# Fitting a nanobody to the charged face of an MTH1187 protein

A surface crowded with acidic and basic side chains is awkward to bind. Covering those charges strips away their water, and a partner that suits one may repel its neighbor. Our target, an MTH1187 family thiamine-binding protein from Ignisphaera aggregans, presents such a face across helices, loops and a strand.

Target sequence: MAIILELKVIPIGTSTTSLSSYIARVVESIARKGYSYILGPMGTVIEINTLDEVSLIVEDVVKCMREQGVDRVLIHVYIDVRFDKDMKPLDKVKSVEEKLKV

Starting nanobody: EVQLVESGGGLVQPGGSLRLSCVGSGRVDFGRGAGWYRQAPGQEPEFLARIVGSGSIRYADSVKGRFTISRDLAKSTVYLQMDYLKPEDTAVYYCNAYDSERGDEAWGQGTQVTVSS

Computed backbone of the complex, before any changes:
């Protein structure tokens, strides 16, 4: 079974139009918990092993937003579950990223 | 009040093994998740291993195949078995776990592991 979570975090009512610092804290938390992820311009794709990890990731997002003084956040979660294989697409993207390094 | 206490660190020769323990007291919920991290002087903390509520386990690539996380929920304890230790594994090792009173993670004070010939 392979599970891909796509996460988009939209802080609401902030004093800045820049989202990068808010997203950085979320990505740091995800990385520190050992998830494989791809940070994209419209969201973050995360490989997960079990569905209980979805709630843990959402809780981390909420915590990160509150710590940064955000009073309201919109969280989009898209989950792709495949029962017929254990392929990890992020390993292939990671290999391409390594080949792009100077 | 939640407290986490690491133990089992020490001096070991390269290629040796150590088993770290992290005992929780108070409303620690190892059933939600627990993890191990390490920090060498002058470096950022490094994720090592995490076990979540379902029992799913993640390892950092640097320790996969050498380190094993486990937990004993009845004893409120999480373990890190470290095999084939290298000088690069020298660091202070920290556990973390969910603190059900705060709705957040709690951290231990750390235990020193030194790998040297």
């Amino acid at each position: 079974m392979a599970i891909i979570l796509e996460l988009k975090v939209i802080p609401i009512g902030t004093s800045t139009t820049s989202l990068s610092s808010y997203i950085a804290r979320v990505v740091e938390s995800i990385a520190r918990k050992g998830y494989s992820y791809i940070l994209g311009p419209m969201g973050t794709v995360i490989e997960i092993n079990t569905l209980d990890e979805v709630s843990l990731i959402v809780e981390d997002v909420v915590k990160c937003m509150r710590e940064q003084g955000v009073d309201r956040v919109l969280i989009h979660v898209y989950i792709d579950v495949r029962f017929d294989k254990d392929m990890k697409p992020l390993d292939k993207v990671k290999s391409v990223e390594e080949k792009l390094k100077v | 009040e939640v407290q986490l206490v690491e133990s089992g660190g020490g001096l070991v020769q390269p290629g040796g093994s150590l088993r770290l323990s992290c005992v929780g007291s108070g409303r620690v919920d190892f059933g939600r998740g627990a993890g191990w991290y390490r920090q060498a002087p002058g470096q950022e903390p490094e994720f090592l291993a995490r076990i979540v509520g379902s029992g799913s386990i993640r390892y950092a690539d640097s320790v996969k195949g050498r380190f094993t996380i486990s937990r004993d929920l009845a004893k409120s304890t999480v373990y890190l078995q470290m095999d084939y230790l290298k000088p690069e594994d020298t660091a202070v090792y920290y556990c973390n776990a969910y603190d059900s009173e705060r709705g957040d993670e709690a951290w231990g004070q750390g235990t020193q592991v030194t790998v040297s010939s």

Every structure and binding outcome here is a computational prediction, with nothing measured. Residues are numbered sequentially along each chain, without an antibody numbering scheme. Each variant is built on the running best and compared with it.

## CDR2 beside the target's strand and loops

The binder carrying R58G is predicted to underperform the running best, our starting design. Binder R58 rests against target Y35, hydrogen-bonds to the E47 backbone and forms a salt bridge with E53. Glycine has no side chain for these jobs, and the variant finds no reliable pose.

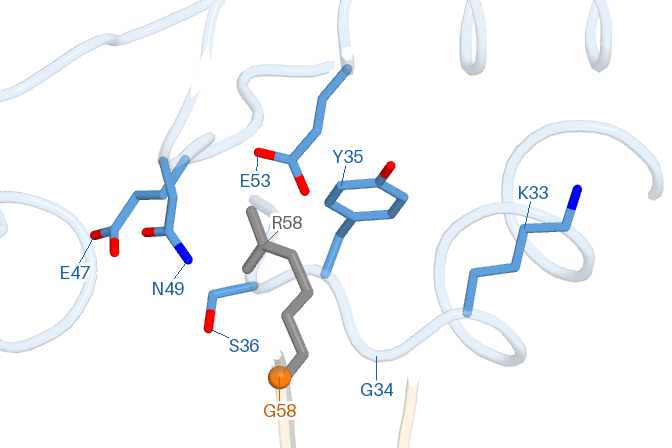
R58G near target Y35, E47 and E53, with the variant laid onto the earlier pose, the old side chain gray, the new one orange and the target blue. These views use one predicted model apiece and draw its polar contacts as dashes; only those that persist from model to model count as bonds in the text.

Introduced into the running best, S56P produces a predicted loss in binding. Binder S56 hydrogen-bonds to target N49. Proline removes the hydroxyl and constrains the backbone, either of which could explain why its placement becomes uncertain.

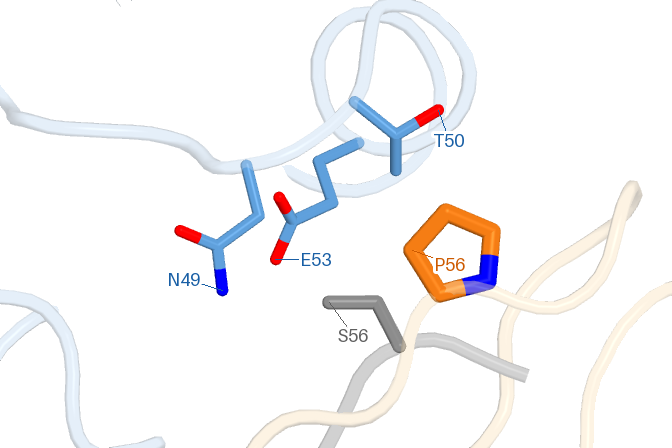
S56P beside target N49, T50 and E53.

## CDR3 and CDR2 along the acidic helix

For Y98R, the predicted binding outlook is strongly positive. Binder Y98 has no consistent contact, whereas arginine lies against target L56 and forms salt bridges with E59 and D60. That pairing probably outweighs the like charge of nearby target K33. Elsewhere, binder R50 gains a hydrogen bond to the K33 backbone, while binder S54 loses one to target T50. Y98R is carried forward.

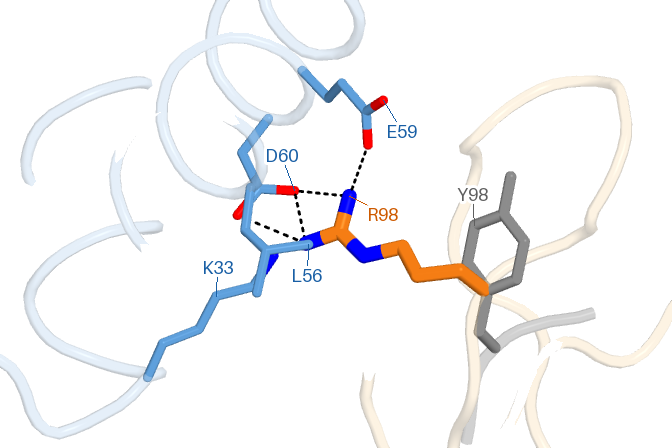
Y98R with target K33, L56, E59 and D60.

S54R leaves the nanobody an about equally good binder in the model. The CDR2 serine hydrogen-bonds to target D52, while arginine only grazes it and forms no salt bridge. The contacts do not explain why losing those bonds costs so little. Serine stays.

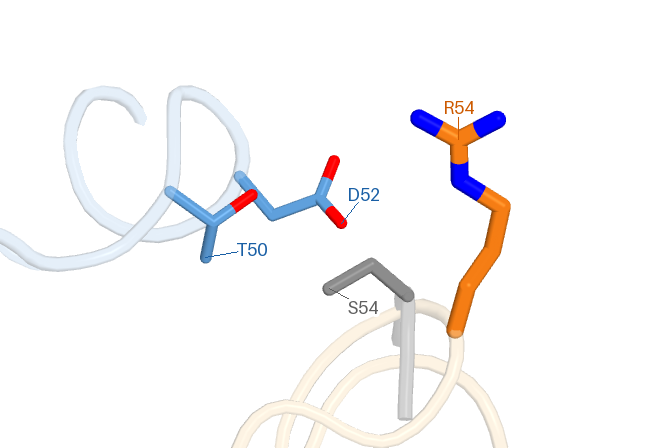
S54R beside target T50 and D52.

With R98S and D104I together, predicted binding comes out weaker than for the running best. Serine gives up the arginine's contacts with target L56, E59 and D60, and isoleucine loses the aspartate's faint contact with target K63 and R66. The missing salt bridges are a plausible cause, but the replacements are not separated.

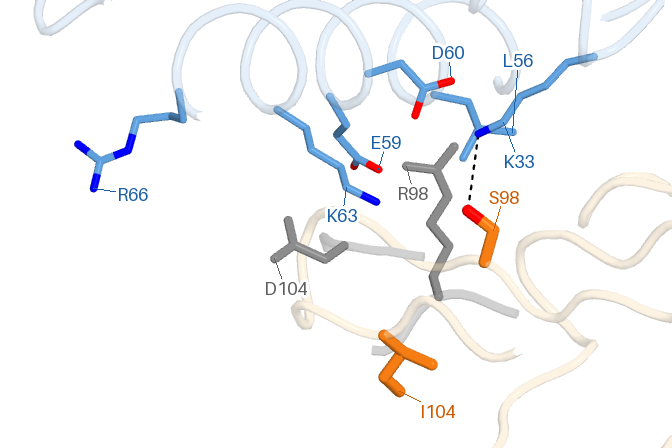
R98S and D104I with target K33, L56, E59, D60, K63 and R66.

The binder carrying S54D is predicted to outperform the running best. Aspartate keeps a backbone hydrogen bond with target D52, sits against both D52 and T50, and adds a hydrogen bond to T50. This close fit apparently outweighs placing one acid beside another. S54D joins Y98R in the running best.

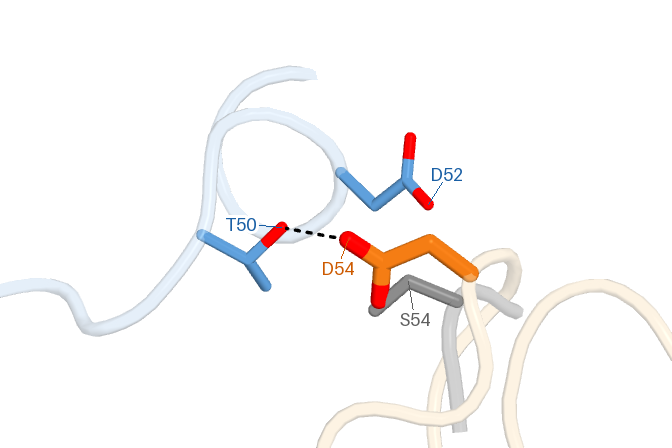
S54D beside target T50 and D52.

## Around the target's lysines

Introduced together, R50L and G103R produce a predicted loss in binding. In CDR2, R50 lies against target K33 and hydrogen-bonds to its backbone, while leucine merely brushes target Y35 and E53. In CDR3, the new R103 gains a salt bridge with target E59. Losing the K33 contact may cost more than that bridge returns, though neither replacement is tested alone.

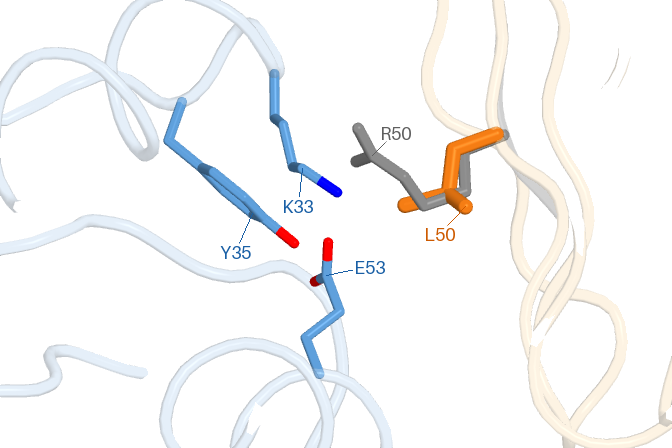
R50L with target K33, Y35 and E53.

For G103Q with D104E, the predicted outlook is strongly negative. Glutamine finds no lasting partner where glycine skimmed target E59. Glutamate keeps the charge of D104 but largely loses its contact with target K63. Binder R50 and D54 also lose hydrogen bonds, suggesting that the pair disturbs the wider interface.

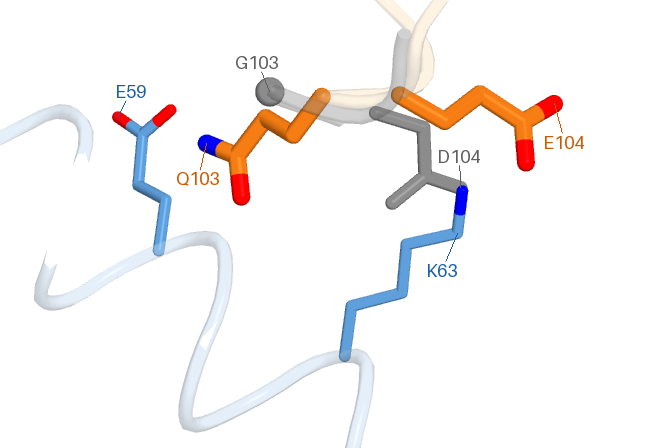
G103Q and D104E near target E59 and K63.

## The central helix and its flanks

R58L with R98E leaves the nanobody a much weaker predicted binder. Leucine cannot reproduce R58's salt bridge with target E53, and glutamate puts a negative charge where R98 meets target E59 and D60. Both could contribute, but without a dependable pose that remains an inference.

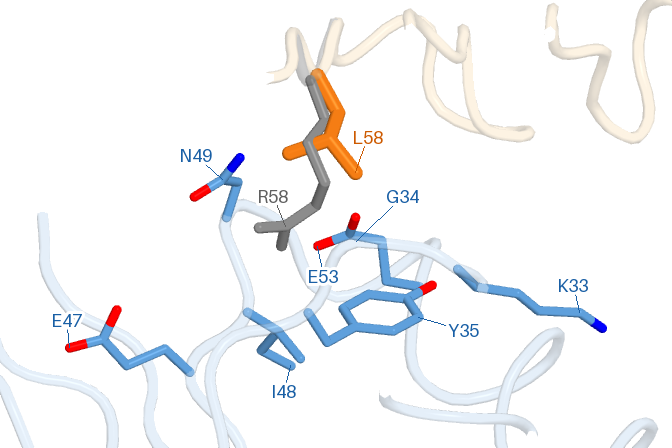
R58L near target Y35, E47 and E53, with the variant laid onto the earlier pose.

With G53A, predicted binding comes out weaker than for the running best. Alanine presses against target D52, which this CDR2 glycine only grazes, so more contact does not help. The loop may need glycine's flexibility, or a methyl group may sit poorly beside the acid.

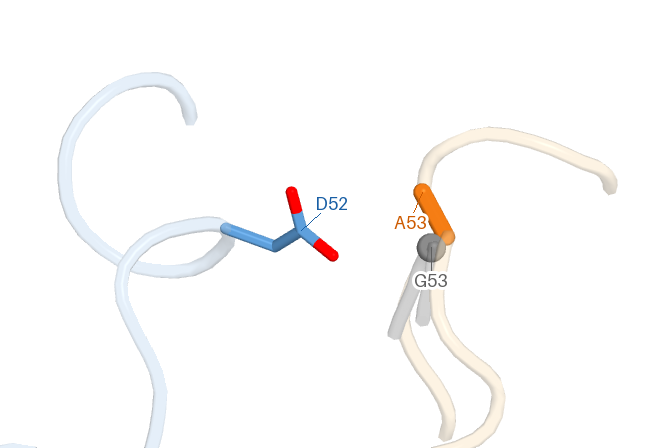
G53A beside target D52.

The binder carrying V52Y is predicted to underperform the running best by a wide margin. Binder V52 makes a compact hydrophobic contact with target L56. The variant has no trustworthy pose, perhaps because the tyrosine ring is too large for that space.

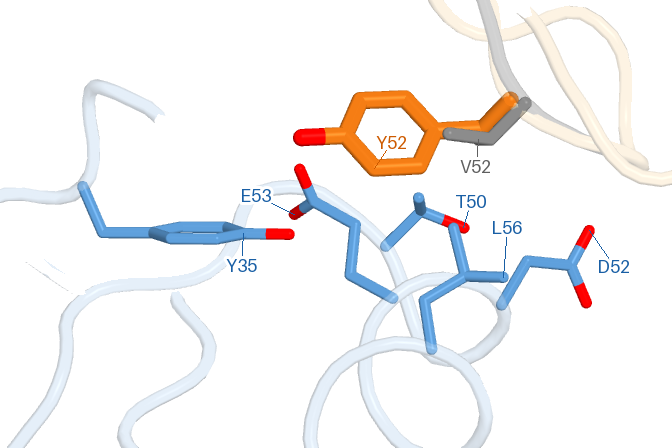
V52Y near target D52, E53 and L56, with the variant laid onto the earlier pose.

Introduced into the running best, the reversion R98Y produces a large predicted loss. This time tyrosine does reach target L56 and E59, hydrogen-bonding to the latter, and binder D104 gains a salt bridge with target K63. Yet the bridges from position 98 to E59 and D60 are gone, which suggests that positive charge is what this position needs.

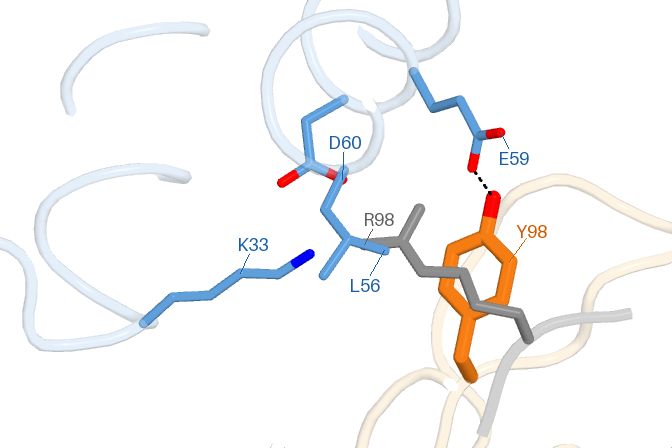
R98Y with target K33, L56, E59 and D60.

## The ends of the helix

For D54H, the predicted outlook is strongly negative. Histidine loses the aspartate's hydrogen bonds with target T50 and D52, keeping only a glancing contact with D52. The ring seems unable to copy the short acid's fit, though contacts alone do not explain the size of the drop.

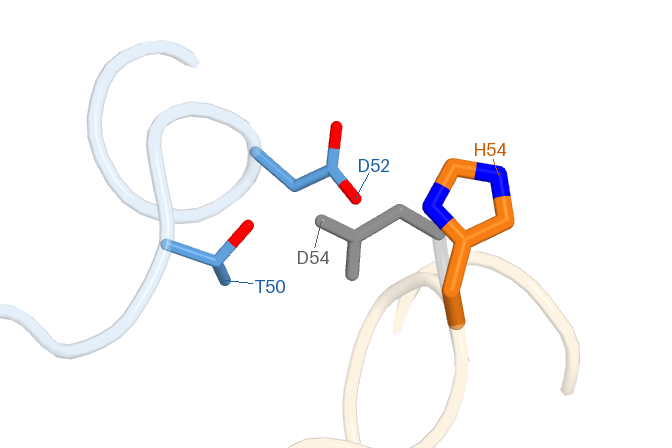
D54H beside target T50 and D52.

D104L leaves the nanobody a far weaker binder in the model. Binder D104 rests against target K63, whereas leucine only skims target E59. Although similar in shape to aspartate, leucine is nonpolar, which probably suits this charged neighborhood poorly.

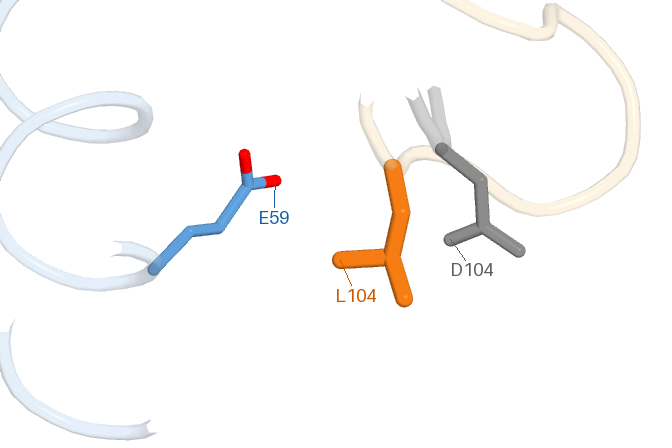
D104L near target E59, with the old binder laid onto the new pose.

With I57L, predicted binding comes out weaker than for the running best. Either side chain has only marginal contact with target N49, so direct contacts explain little. Binder D54 no longer nestles against target T50, hinting at a shift in CDR2.

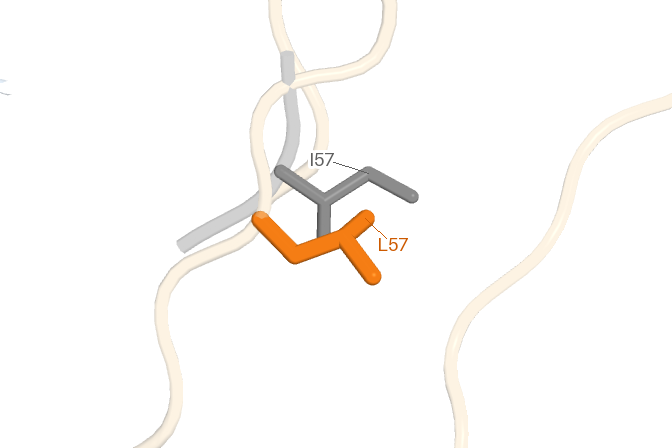
I57L, with no target residue close enough to be drawn.

The binder carrying V52L and D54E is predicted to fall far short of the running best. Each replacement keeps its chemistry but adds a carbon, at the contacts with target L56 and with T50 and D52 respectively. No reliable pose emerges. A tight fit in CDR2 could explain this, but we cannot tell which replacement is responsible.

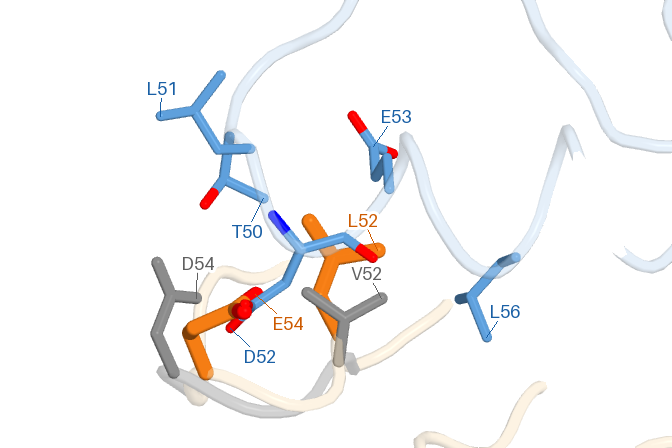
V52L and D54E near target T50, D52 and L56, with the variant laid onto the earlier pose.

Introduced together, G33A and G103Y produce a predicted gain in binding. In CDR1, alanine reaches target L56, where glycine had no steady contact. In CDR3, tyrosine lies against target E59 and makes a backbone hydrogen bond with R66. Binder D104 and E105 also gain salt bridges with target K63. Both replacements are kept, and the credit belongs to the pair.

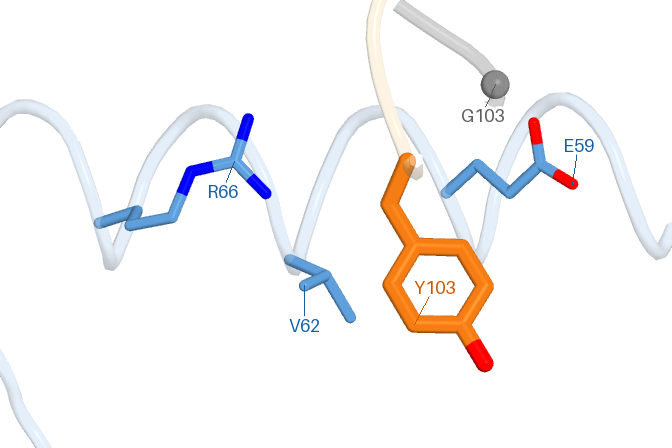
G103Y with target E59, V62 and R66.

## What this target wants

The best design overall carries G33A, S54D, Y98R and G103Y. It is predicted to bind far better than the start, with a confidently modelled interface.

Final nanobody: EVQLVESGGGLVQPGGSLRLSCVGSGRVDFGRAAGWYRQAPGQEPEFLARIVGDGSIRYADSVKGRFTISRDLAKSTVYLQMDYLKPEDTAVYYCNARDSERYDEAWGQGTQVTVSS

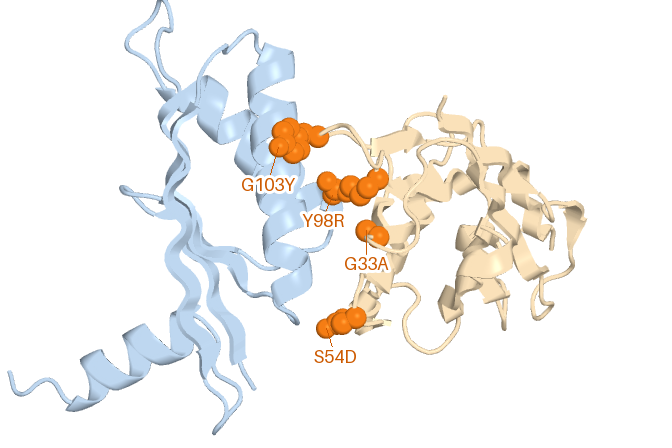
The whole final complex, with the target pale blue, the binder pale orange and side chains that differ from the start as orange spheres.

The predictions favor positive charge facing the target's acids. Arginine at binder position 98, reaching target E59 and D60, has the clearest support, and R58 is worth keeping against target Y35 and E53. Binder R32 also pairs with E59, and R50 holds the target K33 backbone, though neither is tested in isolation.

Around target L56, the models favor compact hydrophobic groups: binder V52, and A33 as introduced alongside Y103. At target T50 and D52, they prefer a short aspartate at position 54, flanked by G53, S56 and I57. Near target K63, they favor keeping D104, with E105 as an untested partner.

The predictions argue against removing the charge at 58, 98 or 104, adding bulk at 52 or 53, and placing histidine at 54 or proline at 56. Even conservative replacements in CDR2 can weaken modelled binding, so side-chain shape deserves as much attention as charge.